The starting design is a 121-residue nanobody, modelled against a GNAT family N-acetyltransferase from Exiguobacterium, and it makes most of its contacts through CDR3.

Target: MYKTAAILTFTTIDPVIDRATITAFRNDAHRCSYGEKFPFEEASYLKWIETRVDRFPAGFVLVKEDGQPIGQLELQIVLIDDVDFGFINLIYIVPAYRGNGYGHLLTDYAETFFKSNEVESYQLRVSPFNTRAIAFYEKSGFQKIKEVTQPHMLLCYIKTIGR

Starting nanobody: QVQLVESGGGLVQAGGSLRLSCAASGRTFSRYYAGWFRQAPGKEREFVAVVSGDGGSTDYAHSVKGRFTISRDNAKNTVYLQMNSLKPEDTAVYYCAVSYISDPGYIFDYWGQGTQVTVSS

In silico complex, binder last:
């Protein structure tokens, strides 16, 4: 039996049509990072994502396999001390697809998006309790640069995009 | 390097009003999201309000919506929190915070030292 190559599509989020899907994905990602201790604020999220999709339509996408949403990316360009960086607000894969190499497909898409916006590096934040994600990031060439506390500690990682 | 200094806290009776100010140092203040958080004794720090860099977008915690107003004056590098109809439950240390990065969880990079607000019954 041969493995069929995955065909992923990346489609701009429509906050009206995709509301149930993005809410479910963000809630699951929130729970993975913070557990039940800090509730997910759905109304604030939906308000936020409407403005972000307008600003970065290619950065706010559902990841689909055969038309079915299996993940989500939230990518933006930020200015930090007069330098533009890429930033990943969310890199999400549904549980059934985790551990199967899809993370690299998502980071490849993200880096293509960041290169097209002419940034040389990008950052993300991760809960110190998300040991699987941390291992993936460090193996993928990310380096820890600082910690922030909001409302609990997050580790900040940076990666330089290769040419 | 951003430094944030809150002021305007104090003791006030229930039903009263108070205006907090946060003076920010540093360049590109208008590029920051700015917000207010609070922490009551024995509780976790909680979100209160946020405003976008140009002042055009705001959001509030459910518990303060309709009573509190966040605003900013980019010419003065200052963020304000107008607190009306204060309740004893609003008693807390209030923190100003800013971030370069828009985030739905309101994760902030720079924090002030806080100012005490006490609402007596």
């Amino acid at each position: 039996m041969y493995k069929t190559a995955a065909i992923l599509t990346f489609t701009t989020i429509d906050p009206v049509i995709d509301r149930a899907t993005i809410t479910a994905f963000r809630n699951d990602a929130h729970r993975c990072s913070y557990g039940e201790k800090f509730p997910f604020e759905e109304a604030s999220y939906l308000k936020w994502i409407e403005t972000r999709v307008d600003r970065f339509p290619a950065g706010f996408v559902l990841v689909k396999e055969d038309g079915q949403p299996i993940g989500q990316l939230e990518l933006q360009i930020v200015l930090i001390d007069d330098v533009d960086f890429g930033f990943i607000n969310l890199i999400y894969i549904v549980p059934a697809y985790r551990g199967n190499g899809y993370g690299h497909l998502l980071t490849d898409y993200a880096e293509t998006f960041f290169k097209s916006n002419e940034v040389e590096s990008y950052q993300l934040r991760v809960s110190p309790f998300n040991t699987r994600a941390i291992a993936f990031y460090e193996k993928s060439g990310f380096q820890k640069i600082k910690e922030v506390t909001q409302p609990h500690m997050l580790l900040c990682y940076i990666k330089t995009i290769g040419r | 390097q951003v430094q944030l200094v809150e002021s305007g806290g104090g003791l006030v009776q229930a039903g009263g009003s108070l205006r907090l100010s946060c003076a920010a140092s540093g360049r590109t203040f208008s590029r920051y999201y700015a917000g207010w958080f609070r922490q009551a004794p024995g509780k976790e720090r909680e979100f209160v309000a946020v405003v976008s860099g140009d002042g055009g977008s705001t959001d509030y915690a459910h518990s303060v919506k309709g009573r509190f107003t966040i605003s900013r004056d980019n010419a003065k590098n200052t963020v304000y929190l107008q607190m009306n109809s204060l309740k004893p439950e609003d008693t807390a240390v209030y923190y100003c915070a800013v971030s370069y990065i828009s985030d739905p969880g309101y994760i902030f990079d720079y924090w002030g030292q806080g100012t005490q607000v006490t609402v007596s019954s």

Residues are numbered sequentially along each chain, with no antibody numbering scheme. The nanobody's CDR3 spans the target's strands and a helical surface, from Tyr100 on target Leu79 and Ile80 to Pro104 on target Tyr45 and Trp48. CDR2 hydrogen-bonds to target Ser44 and Lys47, CDR1 rests on Leu79, and framework Trp111 meets target Gln150.

Every structure and outcome here is computed, and none is measured. Each trial makes substitutions in the nanobody and is compared with the template, the best design up to that point.

Trial 1 is Pro104→Met/Phe108→Tyr, both in CDR3. Pro104 sits against target Tyr45 and Trp48, while Phe108 only grazes target Gln150. The predicted effect is an impairment, and the starting design remains the template. No reliable pose emerges. Proline both stiffens a loop and stacks well on aromatic rings, so a flexible methionine may be a poor substitute, though Tyr108 could share the blame.

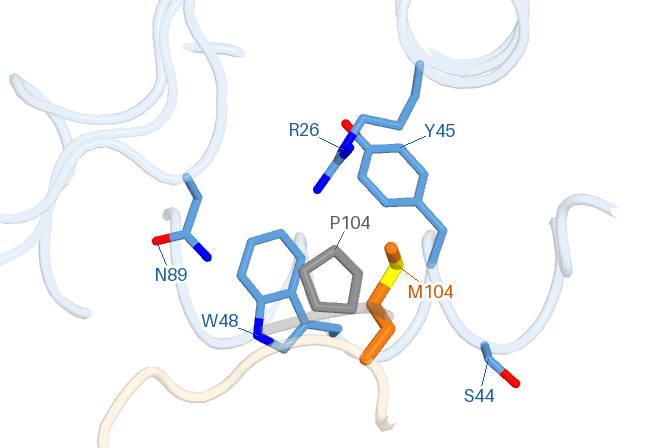
Pro104→Met near target Ser44, Tyr45 and Trp48, with the old side chain in gray, the new one in orange and target residues in blue. Throughout, dashed lines are the polar contacts of just the one model drawn; the description keeps to bonds found in a majority of the models.

Trial 2 is Tyr106→Arg, at a CDR3 position that just brushes target Ser44. With arginine introduced, predicted affinity rises, and this design becomes the template. Arg106 hydrogen-bonds to Ser44. Its long, flexible side chain, tipped with hydrogen-bond donors, probably reaches the serine hydroxyl more easily than the ring does.

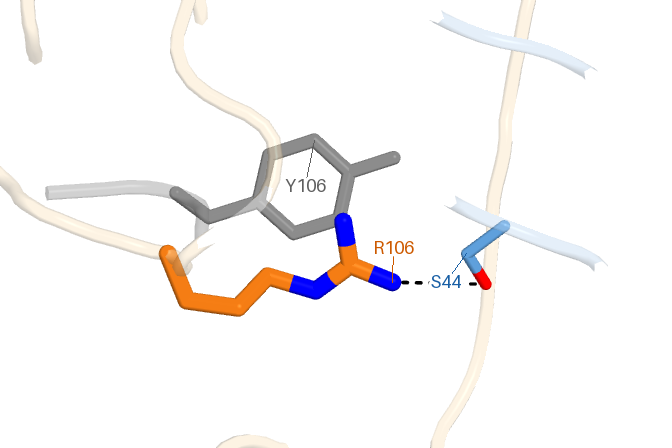
Tyr106→Arg beside target Ser44.

Trial 3 is Ser102→Pro/Arg106→Trp. Ser102 hydrogen-bonds to target Trp48, lies against Arg52, and makes backbone hydrogen bonds with Gln76 and Asn89; Arg106 bonds to Ser44. Judged against the template, the pair confers greatly diminished predicted binding and is dropped. The complex cannot be placed with confidence. Proline has neither a hydroxyl nor a backbone NH, and tryptophan gives up arginine's reach, so either could be responsible.

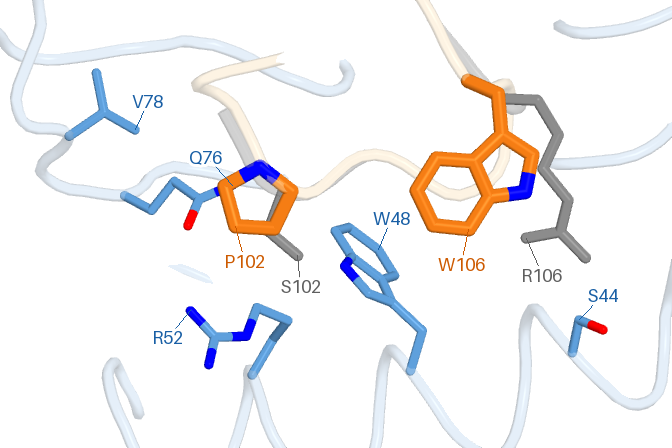
Ser102→Pro/Arg106→Trp with target Ser44, Trp48, Arg52 and Gln76.

Trial 4 is Asp59→His/Phe108→Trp. Asp59, in CDR2, hydrogen-bonds to target Ser44, and Phe108 skims Gln150. Under this pair, predicted affinity moves sharply downward, so the template stays. There is no dependable pose to inspect. Histidine may be a poorer partner for the serine than a carboxylate, or the larger ring at 108 may crowd CDR3.

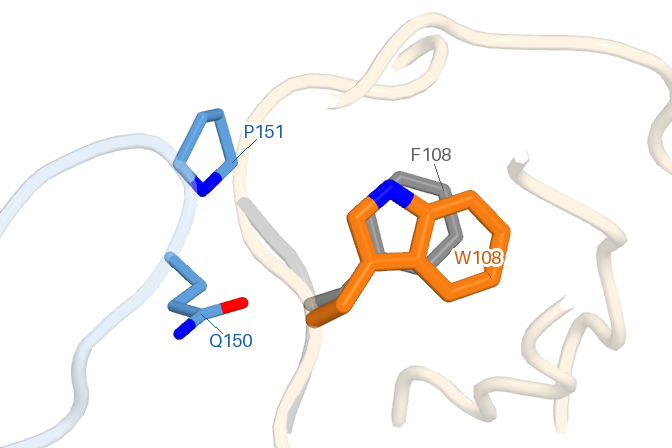
Phe108→Trp near target Gln150 and Pro151.

Trial 5 is Ile101→Pro/Asp109→Glu, both in CDR3. Ile101 nestles among target Val78, Phe85 and Phe87, and Asp109 forms a salt bridge with target Arg125. The prediction is a large impairment, and neither substitution is kept. The pose is uncertain. Proline may fill the hydrophobic patch poorly and distort the loop, while glutamate keeps the charge but may misplace it.

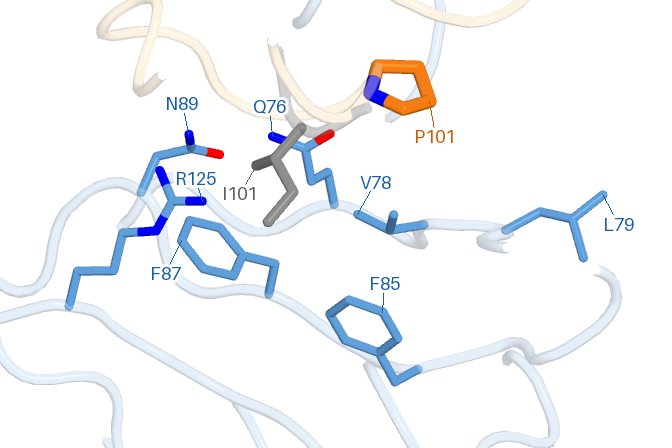
Ile101→Pro laid onto the earlier design's pose, near target Val78, Phe85 and Phe87.

Trial 6 is Tyr32→Asn/Tyr100→Ser. Tyr32, in CDR1, has no lasting contact with the target, whereas Tyr100 leans on target Ile80. With both introduced, predicted affinity falls steeply, and the template stands. No trustworthy pose results. Small polar side chains replace both rings, plausibly uncovering Ile80 and removing internal support for the nanobody's loops.

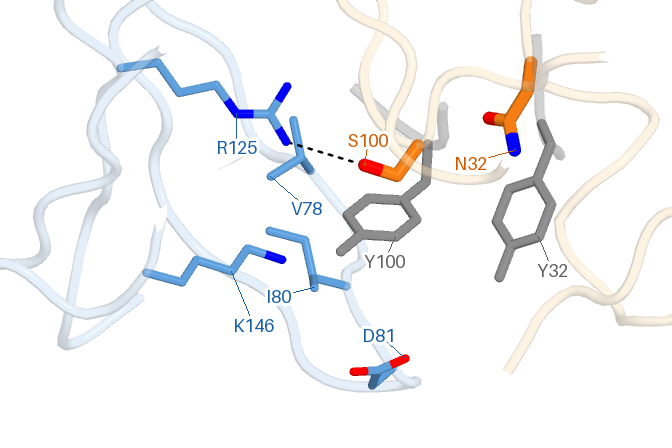
Tyr32→Asn/Tyr100→Ser with target Val78, Ile80 and Asp81.

Trial 7 is Arg31→Lys/Asp103→Glu. Arg31, in CDR1, rests on target Leu79, and Asp103, in CDR3, hydrogen-bonds to target Asn89. Against the template, the pair confers diminished predicted binding and is set aside. Lys31 still touches Leu79, but Glu103 leaves Asn89 to lie on target Phe87 and form a salt bridge with Arg125. The shorter acid may simply fit better, though the lysine's share is unknown. A new salt bridge does not guarantee a gain.

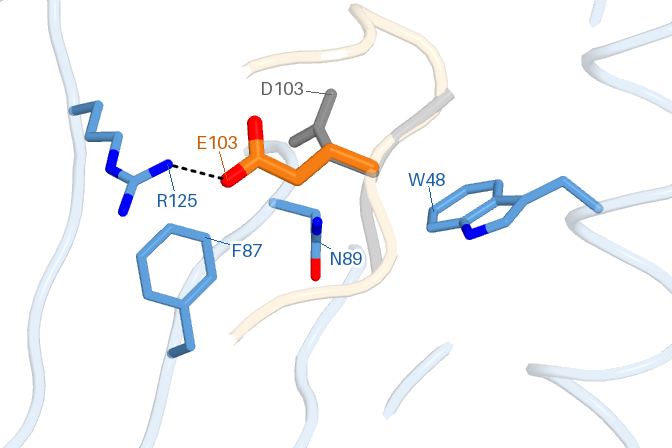
Asp103→Glu among target Phe87, Asn89 and Arg125.

Trial 8 is Ser102→Pro/Phe108→Tyr. Ser102 engages target Trp48, Arg52, Gln76 and Asn89, while Phe108 has only its glancing contact with Gln150. Under this pair, predicted affinity drops far below the template's, and the variant is discarded. Its pose is unresolved. Proline probably disrupts the serine's hydrogen bonds, but both substitutions have appeared in other losing pairs and neither is isolated.

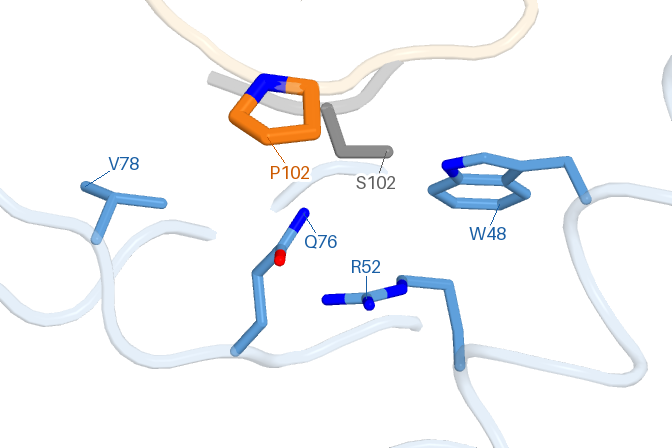
Ser102→Pro among target Trp48, Arg52, Gln76 and Val78.

Trial 9 is Ser102→Ile/Asp103→Lys, changing the neighbors that both hydrogen-bond to target Asn89. A large impairment is predicted, leaving the template unchanged. No convincing pose forms. Isoleucine puts branched bulk where a hydroxyl meets target Trp48, and lysine brings positive charge near target Arg125. Either could upset this polar cluster.

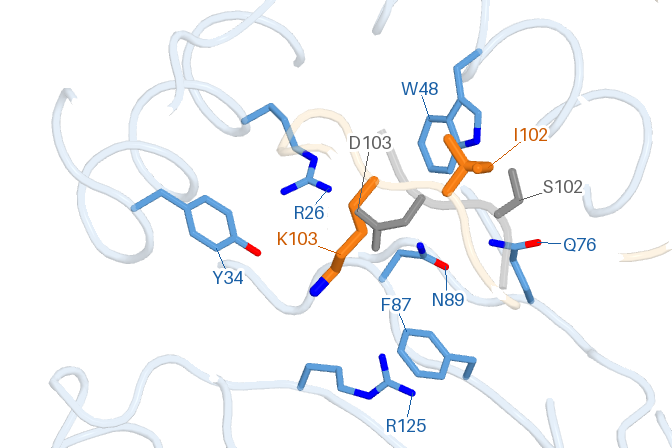
Ser102→Ile/Asp103→Lys with target Trp48, Gln76, Asn89 and Arg125.

Trial 10 is Asp59→Leu, at the CDR2 residue that hydrogen-bonds to target Ser44. With leucine introduced, predicted affinity falls a long way, and aspartate stays. The pose is unreliable, but this time the loss belongs to a single substitution. Leucine resembles aspartate in shape yet cannot hydrogen-bond through its side chain. Together with the histidine variant, this suggests that the carboxylate matters.

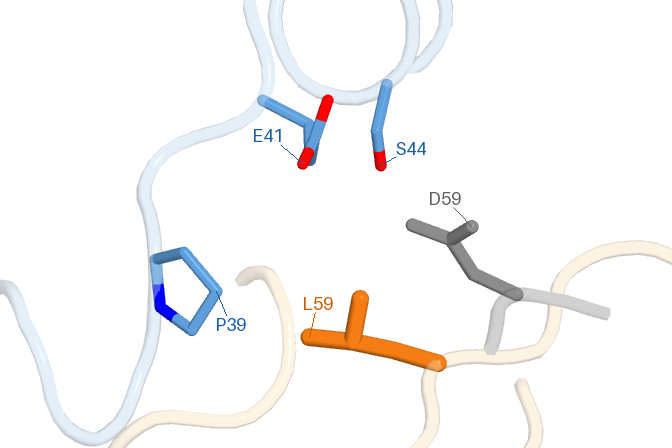
Asp59→Leu near target Pro39, Glu41 and Ser44.

Trial 11 is Arg27→Lys/Ser57→Leu, in CDR1 and CDR2 respectively. Neither original residue touches the target consistently. Compared with the template, the pair confers improved predicted binding, and both are carried forward. Leu57 settles against target Lys47, while Lys27 remains out of contact. Framework Phe37 and Arg45 also gain contacts with target Pro151 and Gln150. Leucine on the hydrocarbon stem of a lysine is a plausible benefit, although the two substitutions cannot be separated.

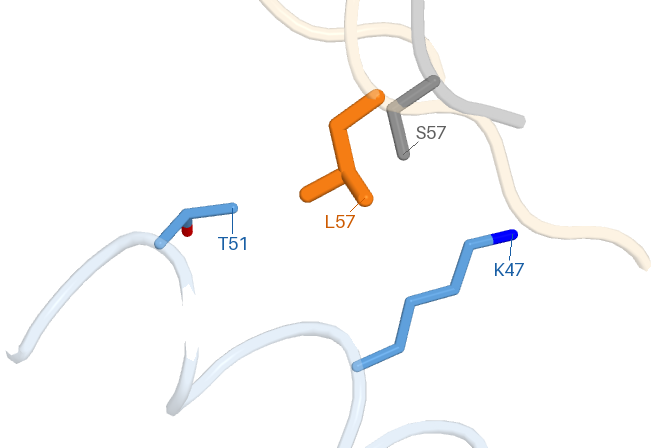
Ser57→Leu beside target Lys47 and Thr51.

Trial 12 is Tyr100→Ser/Asp109→Tyr, replacing the ring on target Ile80 and the acid paired with target Arg125. Under this pair, predicted affinity moves steeply downward, and the template is retained. Ser100 touches target Leu79 and hydrogen-bonds to its backbone, and Tyr109 lies across Arg125, Val148 and Gln150. Other contacts appear, including a salt bridge from Arg31 to target Asp84. However, the new framework contacts vanish, as does Asp103's bond to Asn89. The interface seems to shift, with the gains failing to repay the losses.

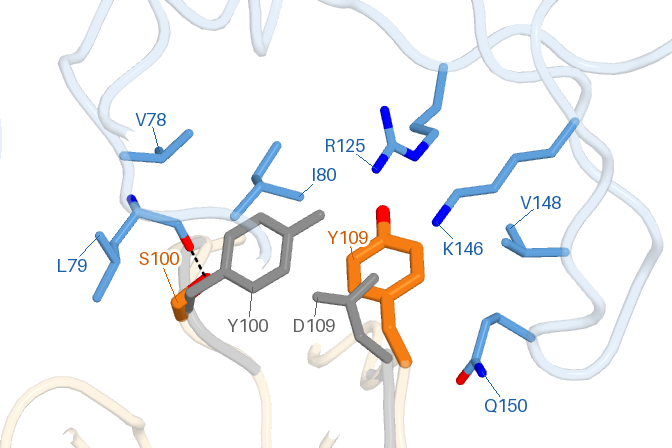
Tyr100→Ser/Asp109→Tyr with target Leu79, Ile80, Arg125, Val148 and Gln150.

Trial 13 is Arg31→Glu/Leu57→Ser. Arg31 lies on target Leu79, and Leu57 on target Lys47. The predicted result is a large impairment, so both stay as they were. The binder finds no settled pose. Serine gives up leucine's nonpolar contact, and glutamate may be repelled by the target's nearby Asp81 and Asp82.

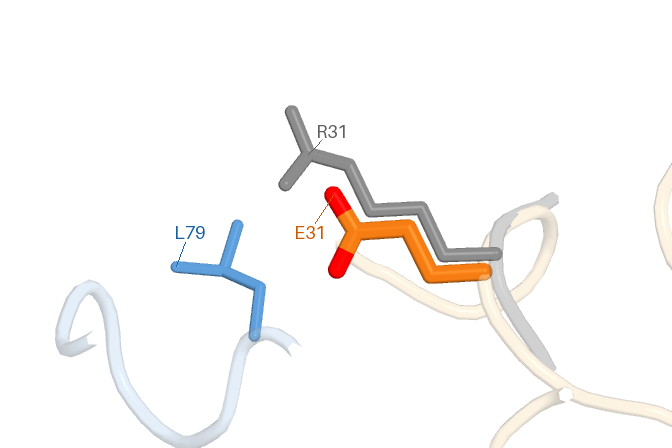
Arg31→Glu laid onto the earlier design's pose, beside target Leu79.

Trial 14 is Tyr100→Val/Asp109→Tyr, again at the residues facing target Ile80 and Arg125. With these introduced, predicted affinity falls heavily, and the variant is dropped. Its placement is uncertain. Valine is nonpolar but far shorter than tyrosine, and it evidently cannot rescue a design that also lacks the acid at 109.

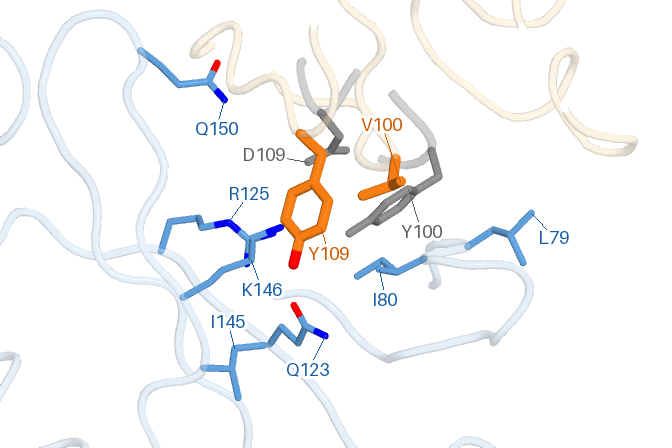
Tyr100→Val/Asp109→Tyr with target Leu79, Ile80, Arg125 and Lys146.

Trial 15 is Tyr100→Leu, changing only the residue on target Ile80. Judged against the template, it confers diminished predicted binding, and tyrosine is kept. Leu100 still touches Ile80, so nonpolar contact alone seems insufficient. Tyrosine offers a broader surface and a hydroxyl, which may explain why the serine, valine and leucine variants all trail it.

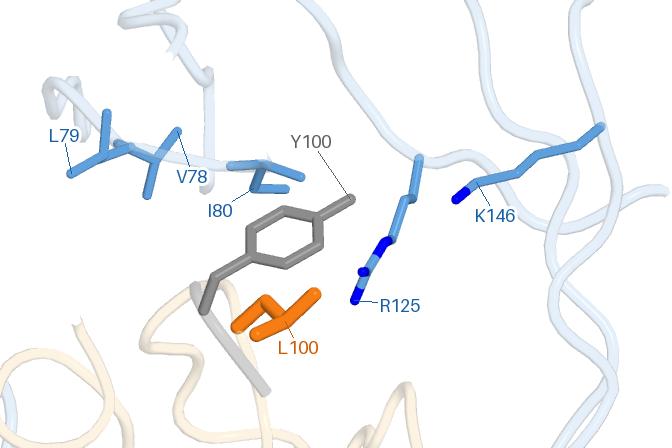
Tyr100→Leu near target Val78, Leu79 and Ile80.

Trial 16 is Tyr32→Phe/Gly53→Arg, in CDR1 and CDR2, where neither residue has a stable target contact. Under this pair, predicted affinity moves upward, and the design becomes the template. The new side chains make no stable contact either, but Lys27 gains a salt bridge and Tyr100 a hydrogen bond, both with target Asp81. The effect may be indirect, through loop positioning; the contacts do not show how, or which substitution is responsible.

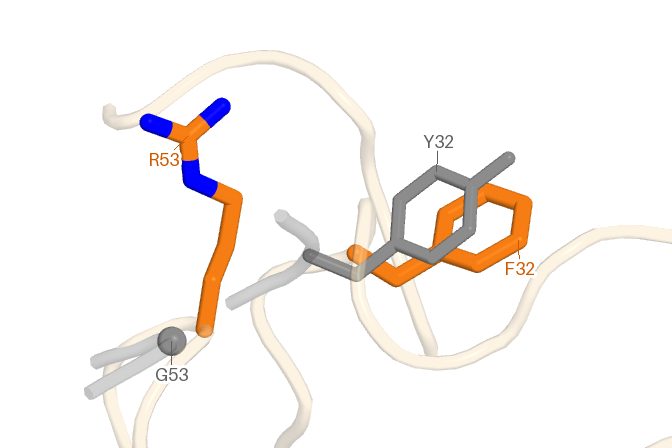
Tyr32→Phe/Gly53→Arg, with no target residue close enough to be drawn.

Trial 17 is Ser99→Ala/Phe108→Glu, both in CDR3. Ser99 lightly touches target Arg125, as Phe108 does Gln150. The prediction is a large impairment, and the template holds. No credible pose is found, and such faint contacts do not explain the loss. Phe108 may support CDR3 from within, which would fit the decline of every variant that replaces it, though each carries a second substitution.

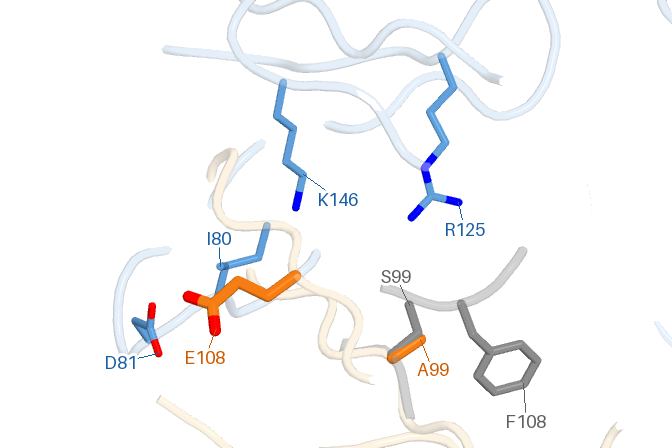
Ser99→Ala/Phe108→Glu laid onto the earlier design's pose, with target Ile80, Asp81, Arg125 and Lys146.

Trial 18 is Tyr33→Phe/Ser99→Asp. Tyr33, in CDR1, grazes target Arg52, and Ser99 grazes target Arg125. With both introduced, predicted affinity holds roughly steady, so the template is not replaced. Phe33 has no consistent contact. Asp99 forms a salt bridge with Arg125, but Asp109 loses its own, and the nanobody's Ile107 slips off target Pro151. One acid appears to take over from the other with no net benefit.

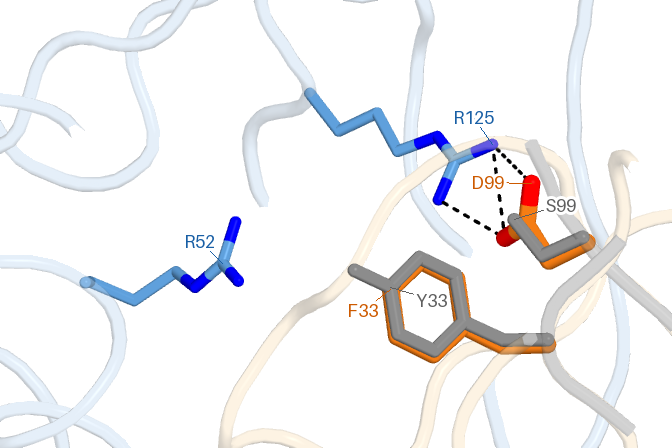
Tyr33→Phe/Ser99→Asp with target Arg52 and Arg125.

The best design is the one from trial 16, carrying Arg27→Lys/Tyr32→Phe/Gly53→Arg/Ser57→Leu/Tyr106→Arg. Its predicted binding is far better than the starting design's, although the modelled interface is only moderately confident.

Final nanobody: QVQLVESGGGLVQAGGSLRLSCAASGKTFSRFYAGWFRQAPGKEREFVAVVSRDGGLTDYAHSVKGRFTISRDNAKNTVYLQMNSLKPEDTAVYYCAVSYISDPGRIFDYWGQGTQVTVSS

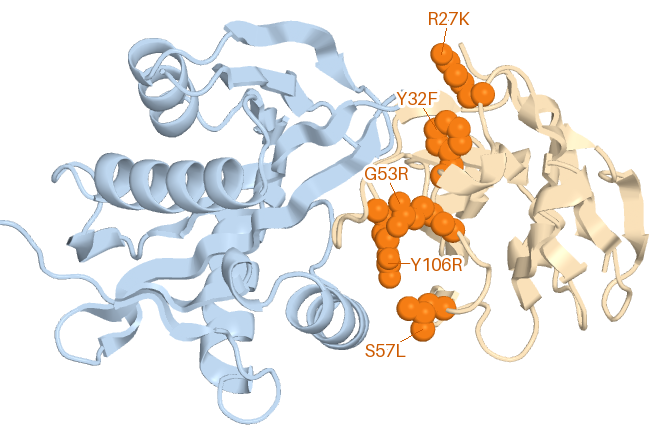
The final complex, with the target in pale blue, the nanobody in pale orange and side chains that differ from the start as orange spheres.

For this target, the predictions favor preserving the middle of CDR3. That means tyrosine at 100 for target Ile80 and Asp81, a branched hydrophobic residue at 101 for Val78 and Phe87, serine at 102 for the hydrogen bonds around Trp48, Gln76 and Asn89, a short acid at 103 for Asn89, and proline at 104 against Tyr45 and Trp48. Apart from position 100, this advice rests on contacts and paired substitutions.

Around that core, they favor matching the target's charges. The nanobody's Lys27 and Arg31 pair with target Asp81 and Asp82, and its Asp109 with target Arg125 and Lys146, where adding a second acid brings no apparent gain. The helical surface suits aspartate at 59 for target Ser44 and leucine at 57, which ends up on target Thr51. Arginine is preferred to tyrosine at 106, although its bond to Ser44 is not among the final contacts.

The predictions argue against a nonpolar residue at 59 or a smaller one at 100. Less directly, they discourage proline at 101 or 102, reversing the charge at 31 or 103, and replacing Phe108 or Asp109. The predicted gains come from positions that begin with little or no target contact, while the established contacts stay in place.